# A nanobody at a proline-bearing loop of a streptococcal YPDG protein

A proline in a loop between two strands was the landmark of this site on a YPDG domain-containing protein from Streptococcus mitis. Near it lay a loop lysine and a strand surface of acidic, basic and nonpolar side chains. The binder was a 123-residue nanobody, numbered sequentially here rather than by an antibody scheme. All structures were predicted by computer, and all outcomes were calculated from their interfaces rather than measured.

Target sequence, possibly one domain of the protein: PGDKVTGKVLVRYPDGSEEEVPVTVTVVNRDKDDYTPKYNDGSGKPGSSVEIPVGEANGKTIPSGTTYTSGTPGIITVDKTTGKVTVTIPSDKNPGDKVTGKVLVRYPDGSEEEVPVTVTVTPPKKLTPTVDVEQDPKTGDVTVTPKKPDGST

Starting nanobody: QVQLQESGGGLVQAGGSLRLSCTASGRTSSILLMGWFRQAPGKEREFVATVSWSSGFTDYADSVKGRFTISRDNAKNTVYLQMNSLKPEDTAVYYCAADSLDNPDSDPDGWYWGQGTQVTVSS

Co-folded model of the target and the binder:
């Protein structure tokens, strides 16, 4: 950042003479080279939504005016101003599956980069079965139906 | 404020190729990302491909990777979908769509949408 590149330009004049003219150019980094936005891995149950805020790998503050766009529409939505991602986990995913997507981060200087998002589908909690308890309102009879941790009978 | 016009659909034999085009007009300076979705009979609309307007980053659905290529021509406000090695399963109405600054969260329901163009792949 702030590096200088010096060089020479050969100038040829109409009388046939030549000279080398020094030129100094200051190299500036693009915003995408200065910042490393990241999304921490998330997790959630099938059918749930997981929100993940944008972070920065080196603790820098991402420039104001940065916009965020989902590169994987329909899987990931993202607030264009705050960078907050919402991942909706399909109900048919299995524990251990991963839902992945990308956010396109566009900086105020016009540079853009892709940032991955990963959510791991949560295993069933302790694999403890639940039960449905139903009481017939007419007779008072109670039926107990065991359910597997994924909600199936 | 953004209008999208698709073209290039049609009937093609399996293994063949088609190229779809979509031209944007109106407030095109607000466009961030353009792409294609498709909807087969009896199925939900699904993502096919996108390209970032400023940087050219692309993304593809797994079902089309290696066969379809999205590209853009910013001077013409146009995106293209080159569809190679077409299969009967690719039969669908293909919709051009654009995400813009008008859409706060990139939800596809807030995108601008074209009218769709039919692609039919015969066996």
């Amino acid at each position: 950042p702030g590096d200088k590149v010096t060089g020479k330009v050969l100038v040829r004049y109409p009388d046939g003479s030549e000279e080398e003219v020094p030129v100094t150019v200051t190299v500036v980094n693009r915003d995408k080279d200065d910042y490393t936005p990241k999304y921490n891995d998330g997790s959630g149950k099938p059918g749930s939504s997981v929100e993940i805020p944008v972070g920065e790998a080196n603790g820098k503050t991402i420039p104001s005016g940065t916009t965020y766009t989902s590169g994987t529409p329909g899987i990931i939505t993202v607030d264009k101003t705050t960078g907050k991602v919402t991942v909706t986990i399909p109900s048919d995913k299995n524990p251990g599956d991963k839902v992945t997507g990308k956010v396109l981060v566009r900086y105020p200087d016009g540079s853009e980069e892709e940032v991955p998002v990963t959510v791991t589908v949560t295993p069933p909690k302790k694999l403890t079965p639940t039960v449905d308890v139903e009481q017939d309102p007419k007779t008072g009879d109670v039926t107990v139906t065991p359910k597997k941790p994924d909600g199936s009978t | 404020q953004v209008q999208l016009q698709e073209s290039g659909g049609g009937l093609v034999q399996a293994g063949g190729s088609l190229r779809l085009s979509c031209t944007a007009s109106g407030r095109t300076s607000s466009i961030l990302l353009m792409g294609w979705f498709r909807q087969a009979p009896g199925k939900e609309r699904e993502f096919v491909a996108t390209v970032s307007w400023s940087s050219g980053f692309t993304d593809y659905a797994d079902s089309v990777k290696g066969r379809f290529t999205i590209s853009r021509d910013n001077a013409k406000n146009t995106v293209y979908l080159q569809m190679n090695s077409l299969k009967p399963e690719d039969t669908a109405v293909y919709y051009c769509a654009a995400d813009s600054l008008d859409n706060p969260d990139s939800d596809p329901d807030g995108w601008y949408w074209g009218q769709g163009t039919q692609v039919t792949v015969s066996s």

In the starting model, the binder's Phe37, Phe47, Thr50, Pro108 and Trp111 gathered around that proline, target Pro73. Among the binder's loops, CDR2 faced target Lys102, Leu104, Arg106 and Glu112 to Glu114, while CDR3 ran alongside target Thr77, Val78 and Lys80. Each candidate added a substitution to the best design so far and was compared with it.

## The CDR2 and CDR3 contact surfaces

The first candidate, S55W, replaced a CDR2 serine that lay against target Glu112 and hydrogen-bonded to it. The predicted effect was strongly negative, and no reliable binding pose emerged. A bulky indole probably could not reproduce the close fit of a small hydroxyl to the carboxylate.

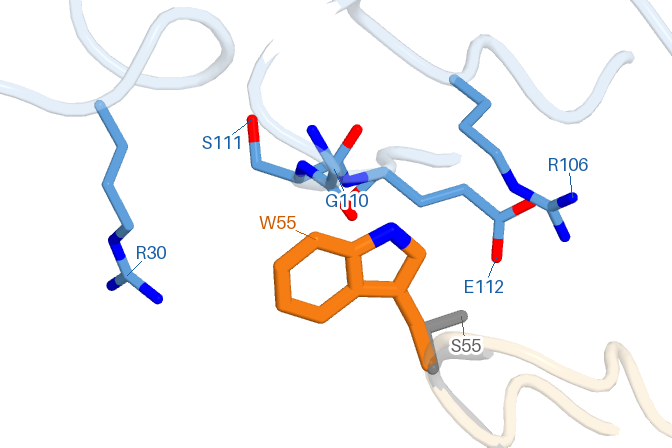
S55W overlaid on the earlier pose near target Arg106 and Glu112, with the old side chain gray, the new one orange and target residues blue. In every panel, a dashed line is a polar contact in that particular model; some don't hold up in repeat predictions, and the text doesn't count them.

In CDR3, S100L altered a serine that only grazed target Lys80. A large predicted loss followed, and the binder's placement became uncertain. So faint a contact does not explain the result, though leucine may have disturbed the loop's shape.

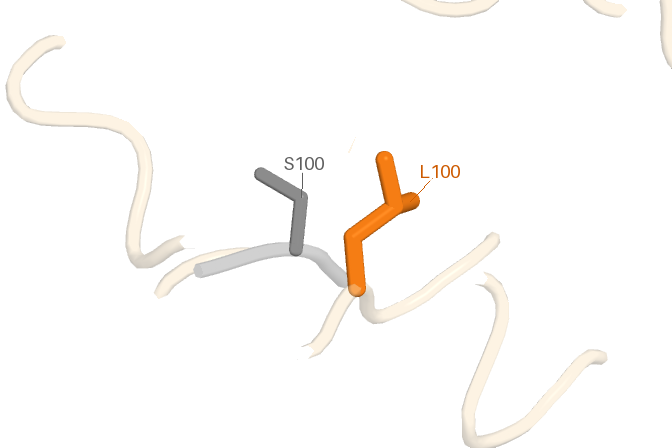
S100L, with no target residue close enough to be drawn.

Binder Asp105, whose backbone hydrogen-bonded to that of target Val78, was changed by D105N. The prediction was essentially unchanged, and aspartate was retained. Asparagine made the same bond, as would be expected of a contact that does not use the side chain.

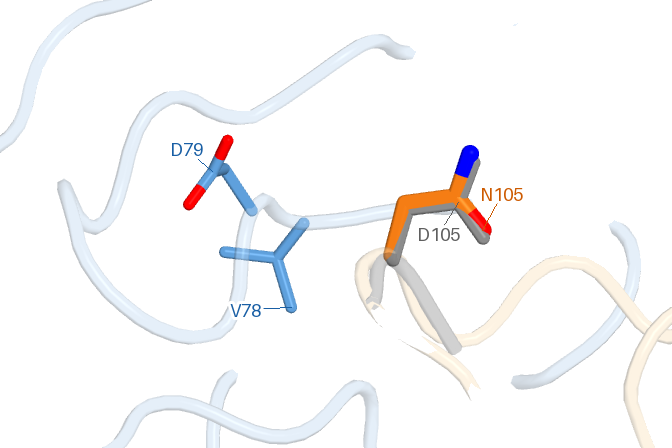
D105N beside target Val78 and Asp79.

D99Y exchanged the CDR3 aspartate that formed a salt bridge with target Lys80. This candidate suffered a heavy predicted loss and had no dependable pose. Tyrosine both removed the charge complementing the lysine and added a large ring, and either could have been responsible.

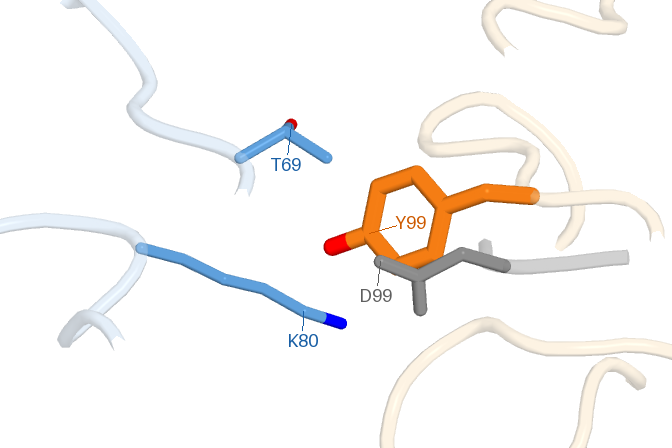
D99Y with target Thr69 and Lys80.

The CDR2 ring of Phe57 rested across target Leu104, Glu112, Glu113 and Glu114, and F57G deleted it. The predicted effect was sharply negative, with no convincing complex. Glycine presumably left the leucine and the nonpolar stems of the glutamates uncovered, and may also have loosened the loop.

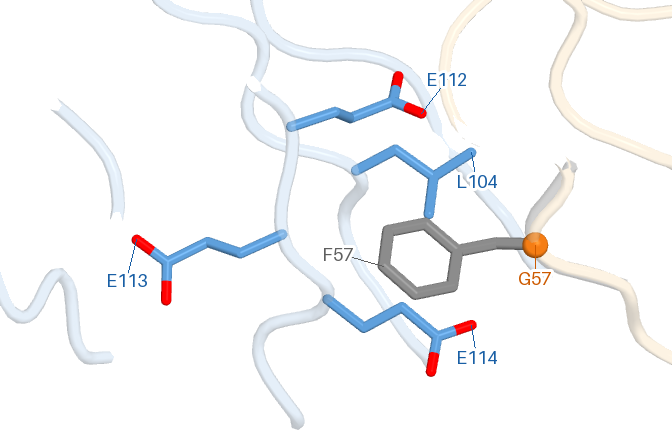
F57G overlaid on the earlier pose, with target Leu104 and Glu112 to Glu114.

D107N neutralized a CDR3 aspartate that leaned on target Thr77. Despite the similar shapes of the two side chains, the predicted loss was large and the pose unresolved. The threonine contact offers no clear reason; the carboxylate may have helped organize CDR3 itself. The starting nanobody remained the best design so far.

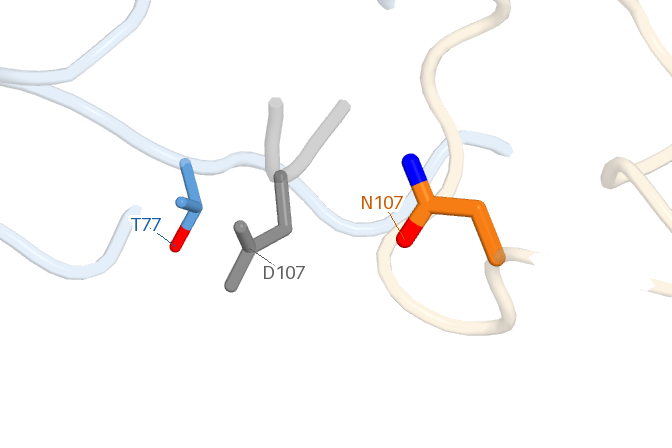
D107N overlaid on the earlier pose, beside target Thr77.

## CDR2 and the salt bridge to Lys80

T58A shortened a CDR2 threonine at the fringe of the interface, in marginal contact with target Lys102 and Glu114. It produced a predicted gain and was carried forward. Alanine only brushed Glu114, but binder Phe47 now reached target Thr72 and Ile75, and binder Thr50 hydrogen-bonded to the backbone of target Gly71. The benefit therefore seemed indirect, with the smaller residue letting its neighbours settle against the proline-bearing loop.

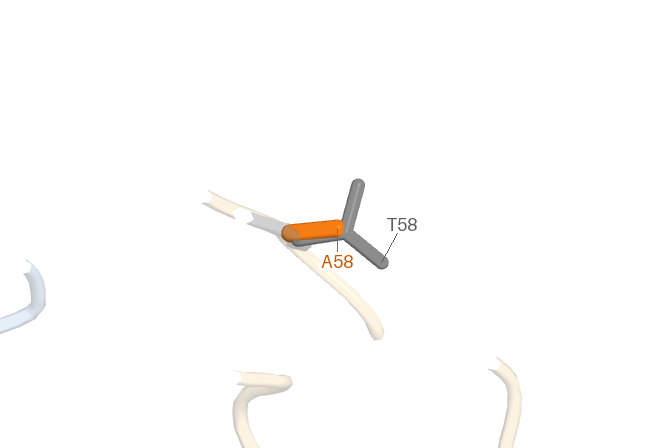
T58A, with no target residue near enough to be shown.

On this background, S55L again replaced the serine that touched and hydrogen-bonded to target Glu112. The predicted effect was markedly negative, and the pose could not be trusted. Leucine and tryptophan are both larger than serine and lack its hydroxyl, suggesting that this position needed a small polar group.

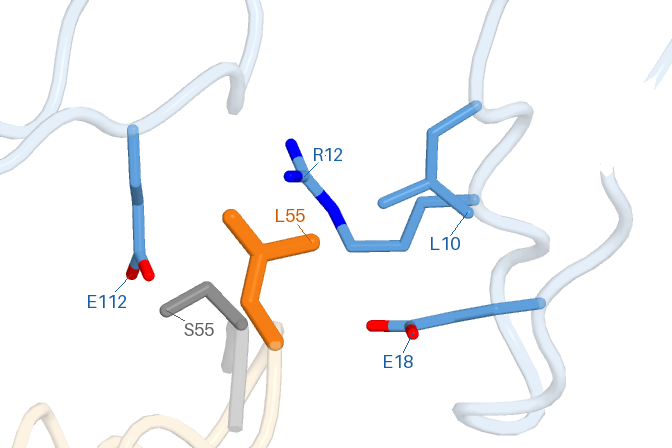
S55L with target Leu10, Arg12, Glu18 and Glu112.

D99E lengthened the binder's salt-bridge partner for target Lys80 by one methylene. The predicted effect was neutral, so Asp99 stayed. Glutamate preserved the bridge and also touched and hydrogen-bonded to target Thr69, without net benefit. Taken with D99Y, this suggested that an acid mattered more than its exact length.

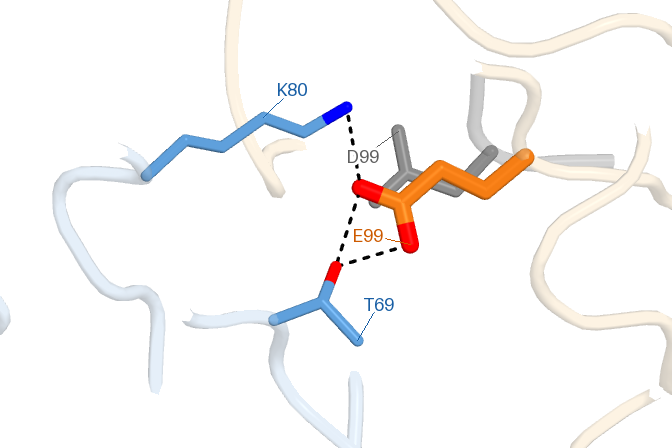
D99E with target Thr69 and Lys80.

Binder Ser52 sat against target Leu104 and hydrogen-bonded to target Glu112; S52T added a methyl group to it. The outcome was a large predicted loss, with no well-defined pose. Because threonine still offered a hydroxyl, the likely difficulty was fitting a branched side chain into this space.

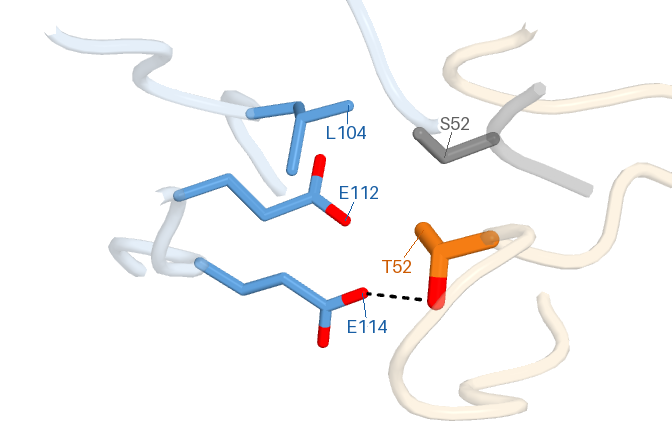
S52T with target Leu104, Glu112 and Glu114.

S52N put an amide in place of the same serine, between target Leu104 and Glu112. Here too the predicted effect was strongly negative and the complex uncertain. Asparagine can donate hydrogen bonds, but it was probably too long to do so from where serine sat.

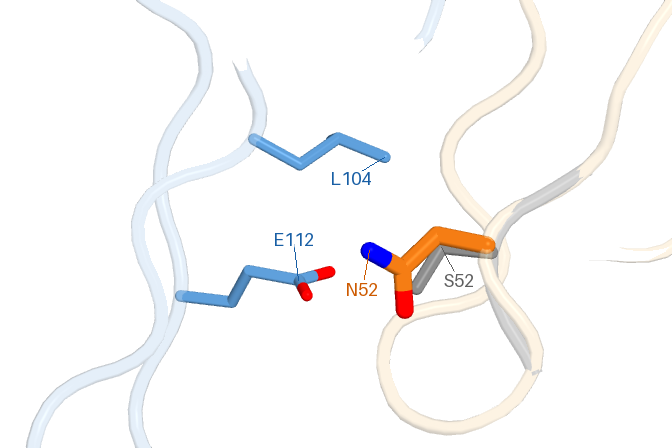
S52N overlaid on the earlier pose, with target Leu104 and Glu112.

A58Y introduced an aromatic ring where the binder's alanine just skimmed target Glu114. The predicted loss was substantial, and alanine was kept. Tyrosine made only glancing contact with target Lys102 and Glu114, while the contacts that binder Phe47 and Thr50 had gained with target Gly71, Thr72 and Ile75 disappeared. This reversal supported the inference that a small residue at position 58 allowed a closer fit nearby.

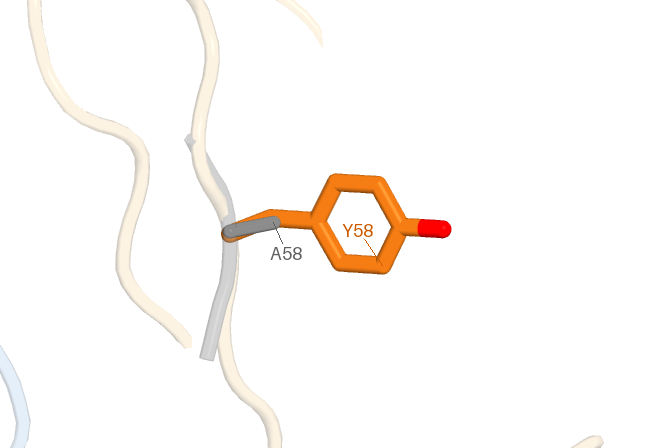
A58Y, with no target residue within drawing range.

## Along the target's strands

In CDR3, S106E replaced a serine nestled against target Ser70. A steep predicted loss resulted, leaving no credible pose. A long, charged side chain was probably hard to accommodate where the loop ran so close to the target strand.

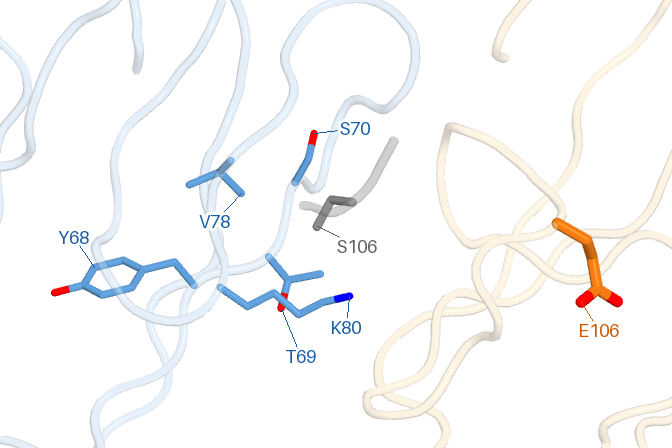
S106E overlaid on the earlier pose, with target Thr69, Ser70, Val78 and Lys80.

L33Y enlarged a CDR1 leucine that, in the best design so far, made a nonpolar contact with target Leu104. The predicted effect was severely negative, and the binder could not be placed with confidence. The longer, rigid ring and its hydroxyl may have crowded a space suited to an aliphatic residue.

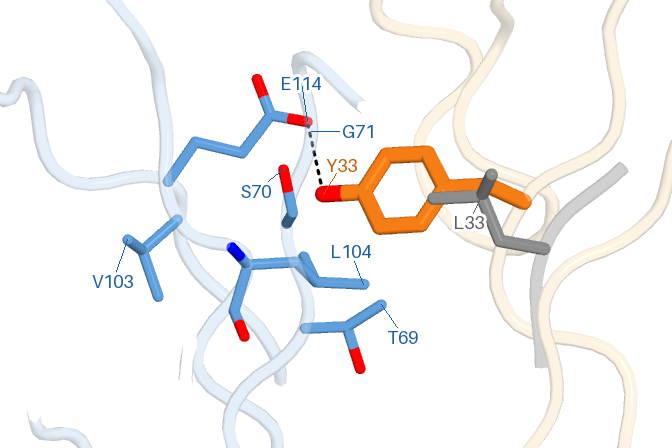
L33Y among target Thr69, Ser70, Gly71, Leu104 and Glu114.

## Around Lys80 and Glu112

The binder's Asn103 was joined to target Lys80 by a backbone hydrogen bond, and N103S shortened its side chain. The predicted effect was positive, making T58A/N103S the best design so far. Serine kept that bond and added a side-chain hydrogen bond to Lys80. Elsewhere, binder Leu32 came to touch target Thr69, and binder Asp105 met target Thr77. A short hydroxyl apparently suited the lysine while allowing the surrounding loops to draw closer.

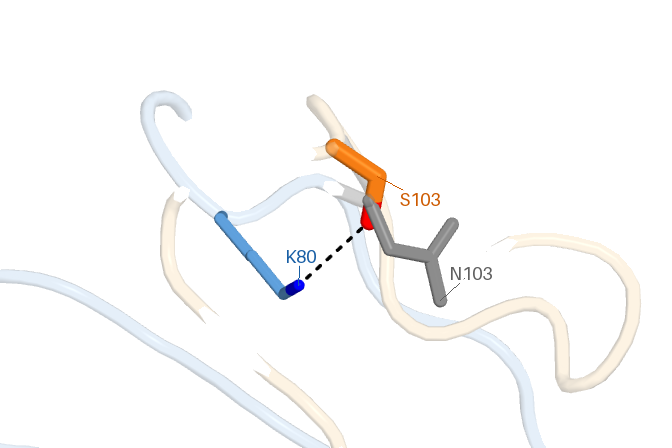
N103S beside target Lys80.

Next door, P104K replaced a binder proline that shared a backbone-to-backbone hydrogen bond with target Lys80. Neither a predicted gain nor a loss was evident, and proline stayed. The bond survived with lysine, implying that the main chain did the work here.

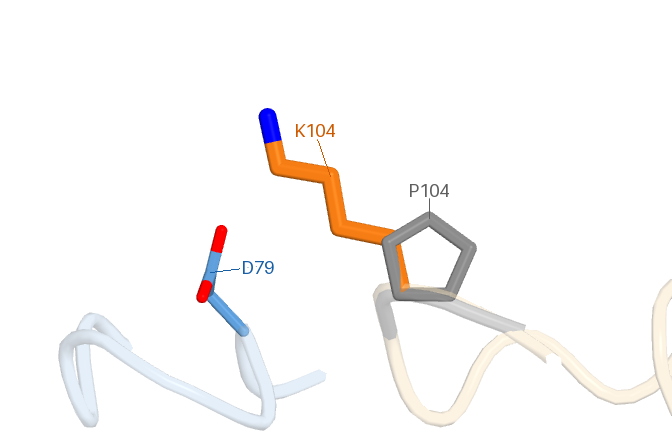
P104K beside target Asp79.

S103E placed an acid at the binder position where serine engaged target Lys80 through both backbone and side chain. It brought a large predicted loss. Glutamate formed a salt bridge with the lysine, but serine's hydrogen bonds were gone. Binder Leu33 gained contact with target Leu104, binder Asp99 traded its hydrogen bond to target Thr69 for simple contact, and binder Ser55 and Asp59 lost their packing against target Glu112 and Gly71, respectively. The longer side chain seemed to shift the interface at a cost that the charge pair could not repay.

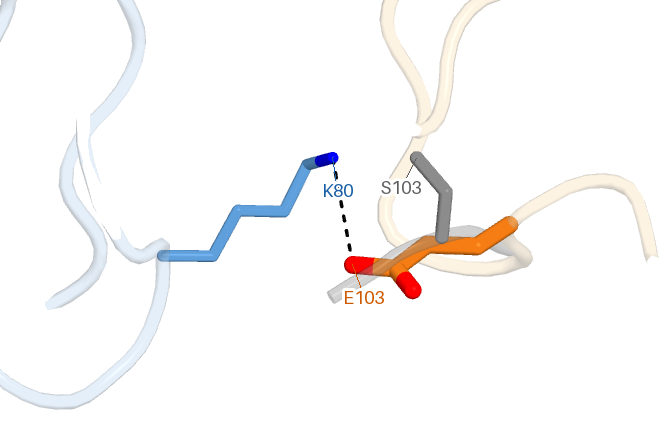
S103E beside target Lys80.

S52R put arginine in place of the CDR2 serine that touched target Leu104 and hydrogen-bonded to target Glu112. The predicted effect was strongly negative, with no reliable pose. Although arginine could in principle pair with the nearby glutamates, its result matched those of threonine and asparagine, pointing to a lack of room.

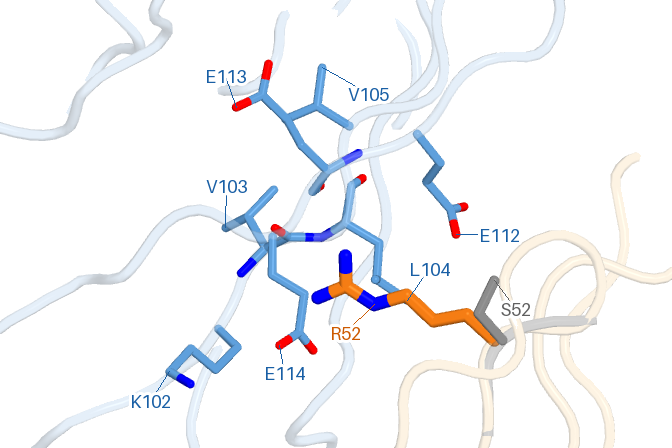
S52R overlaid on the earlier pose, with target Lys102, Leu104, Glu112 and Glu114.

## The resulting design

The best design overall was T58A/N103S. It showed a large predicted gain over the starting nanobody, and its interface was modelled with confidence.

Final sequence: QVQLQESGGGLVQAGGSLRLSCTASGRTSSILLMGWFRQAPGKEREFVATVSWSSGFADYADSVKGRFTISRDNAKNTVYLQMNSLKPEDTAVYYCAADSLDSPDSDPDGWYWGQGTQVTVSS

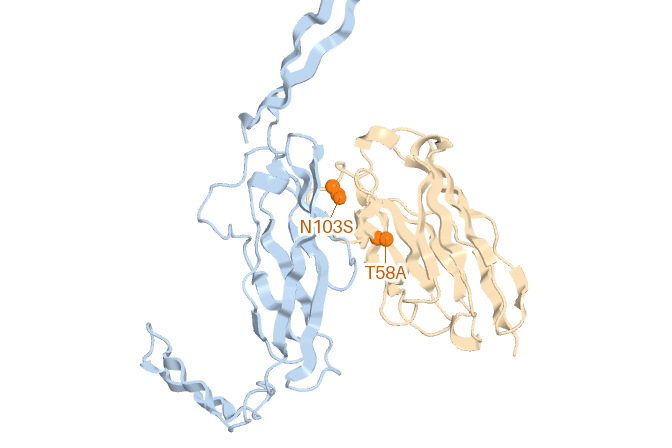
The whole final complex, with the target pale blue, the binder pale orange and the side chains that differ from the start as orange spheres.

## What the target asked of a binder

At the loop bearing target Pro73, the final model placed binder Phe37, Phe47, Thr50 and Trp111 against the proline, although none was tested by substitution. The predictions favored a small residue at binder position 58, apparently because it improved the fit to this loop.

On the strands carrying target Leu104 and Glu112, they favored serines at binder positions 52 and 55 to hydrogen-bond to the glutamate, phenylalanine over glycine at 57 to cover the surface, and leucine over tyrosine at 33. Binder Ser54 and Asp59, also untested, supplied polar partners for target Arg106 and Lys102.

Around target Lys80, the predictions favored an acid of either length at binder position 99 and a short hydroxyl at 103. Positions 104 and 105, which bonded through their backbones, tolerated the substitutions tried. Ser100, Ser106 and Asp107 were best left alone, even where their contacts looked modest.

The main things to avoid, according to these predictions, were enlarging the binder's closely fitted serines, stripping away Phe57, and removing the acids at 99 and 107. Opposite charges did not compensate for a long side chain at 52 or 103, and both predicted gains came from making a side chain smaller.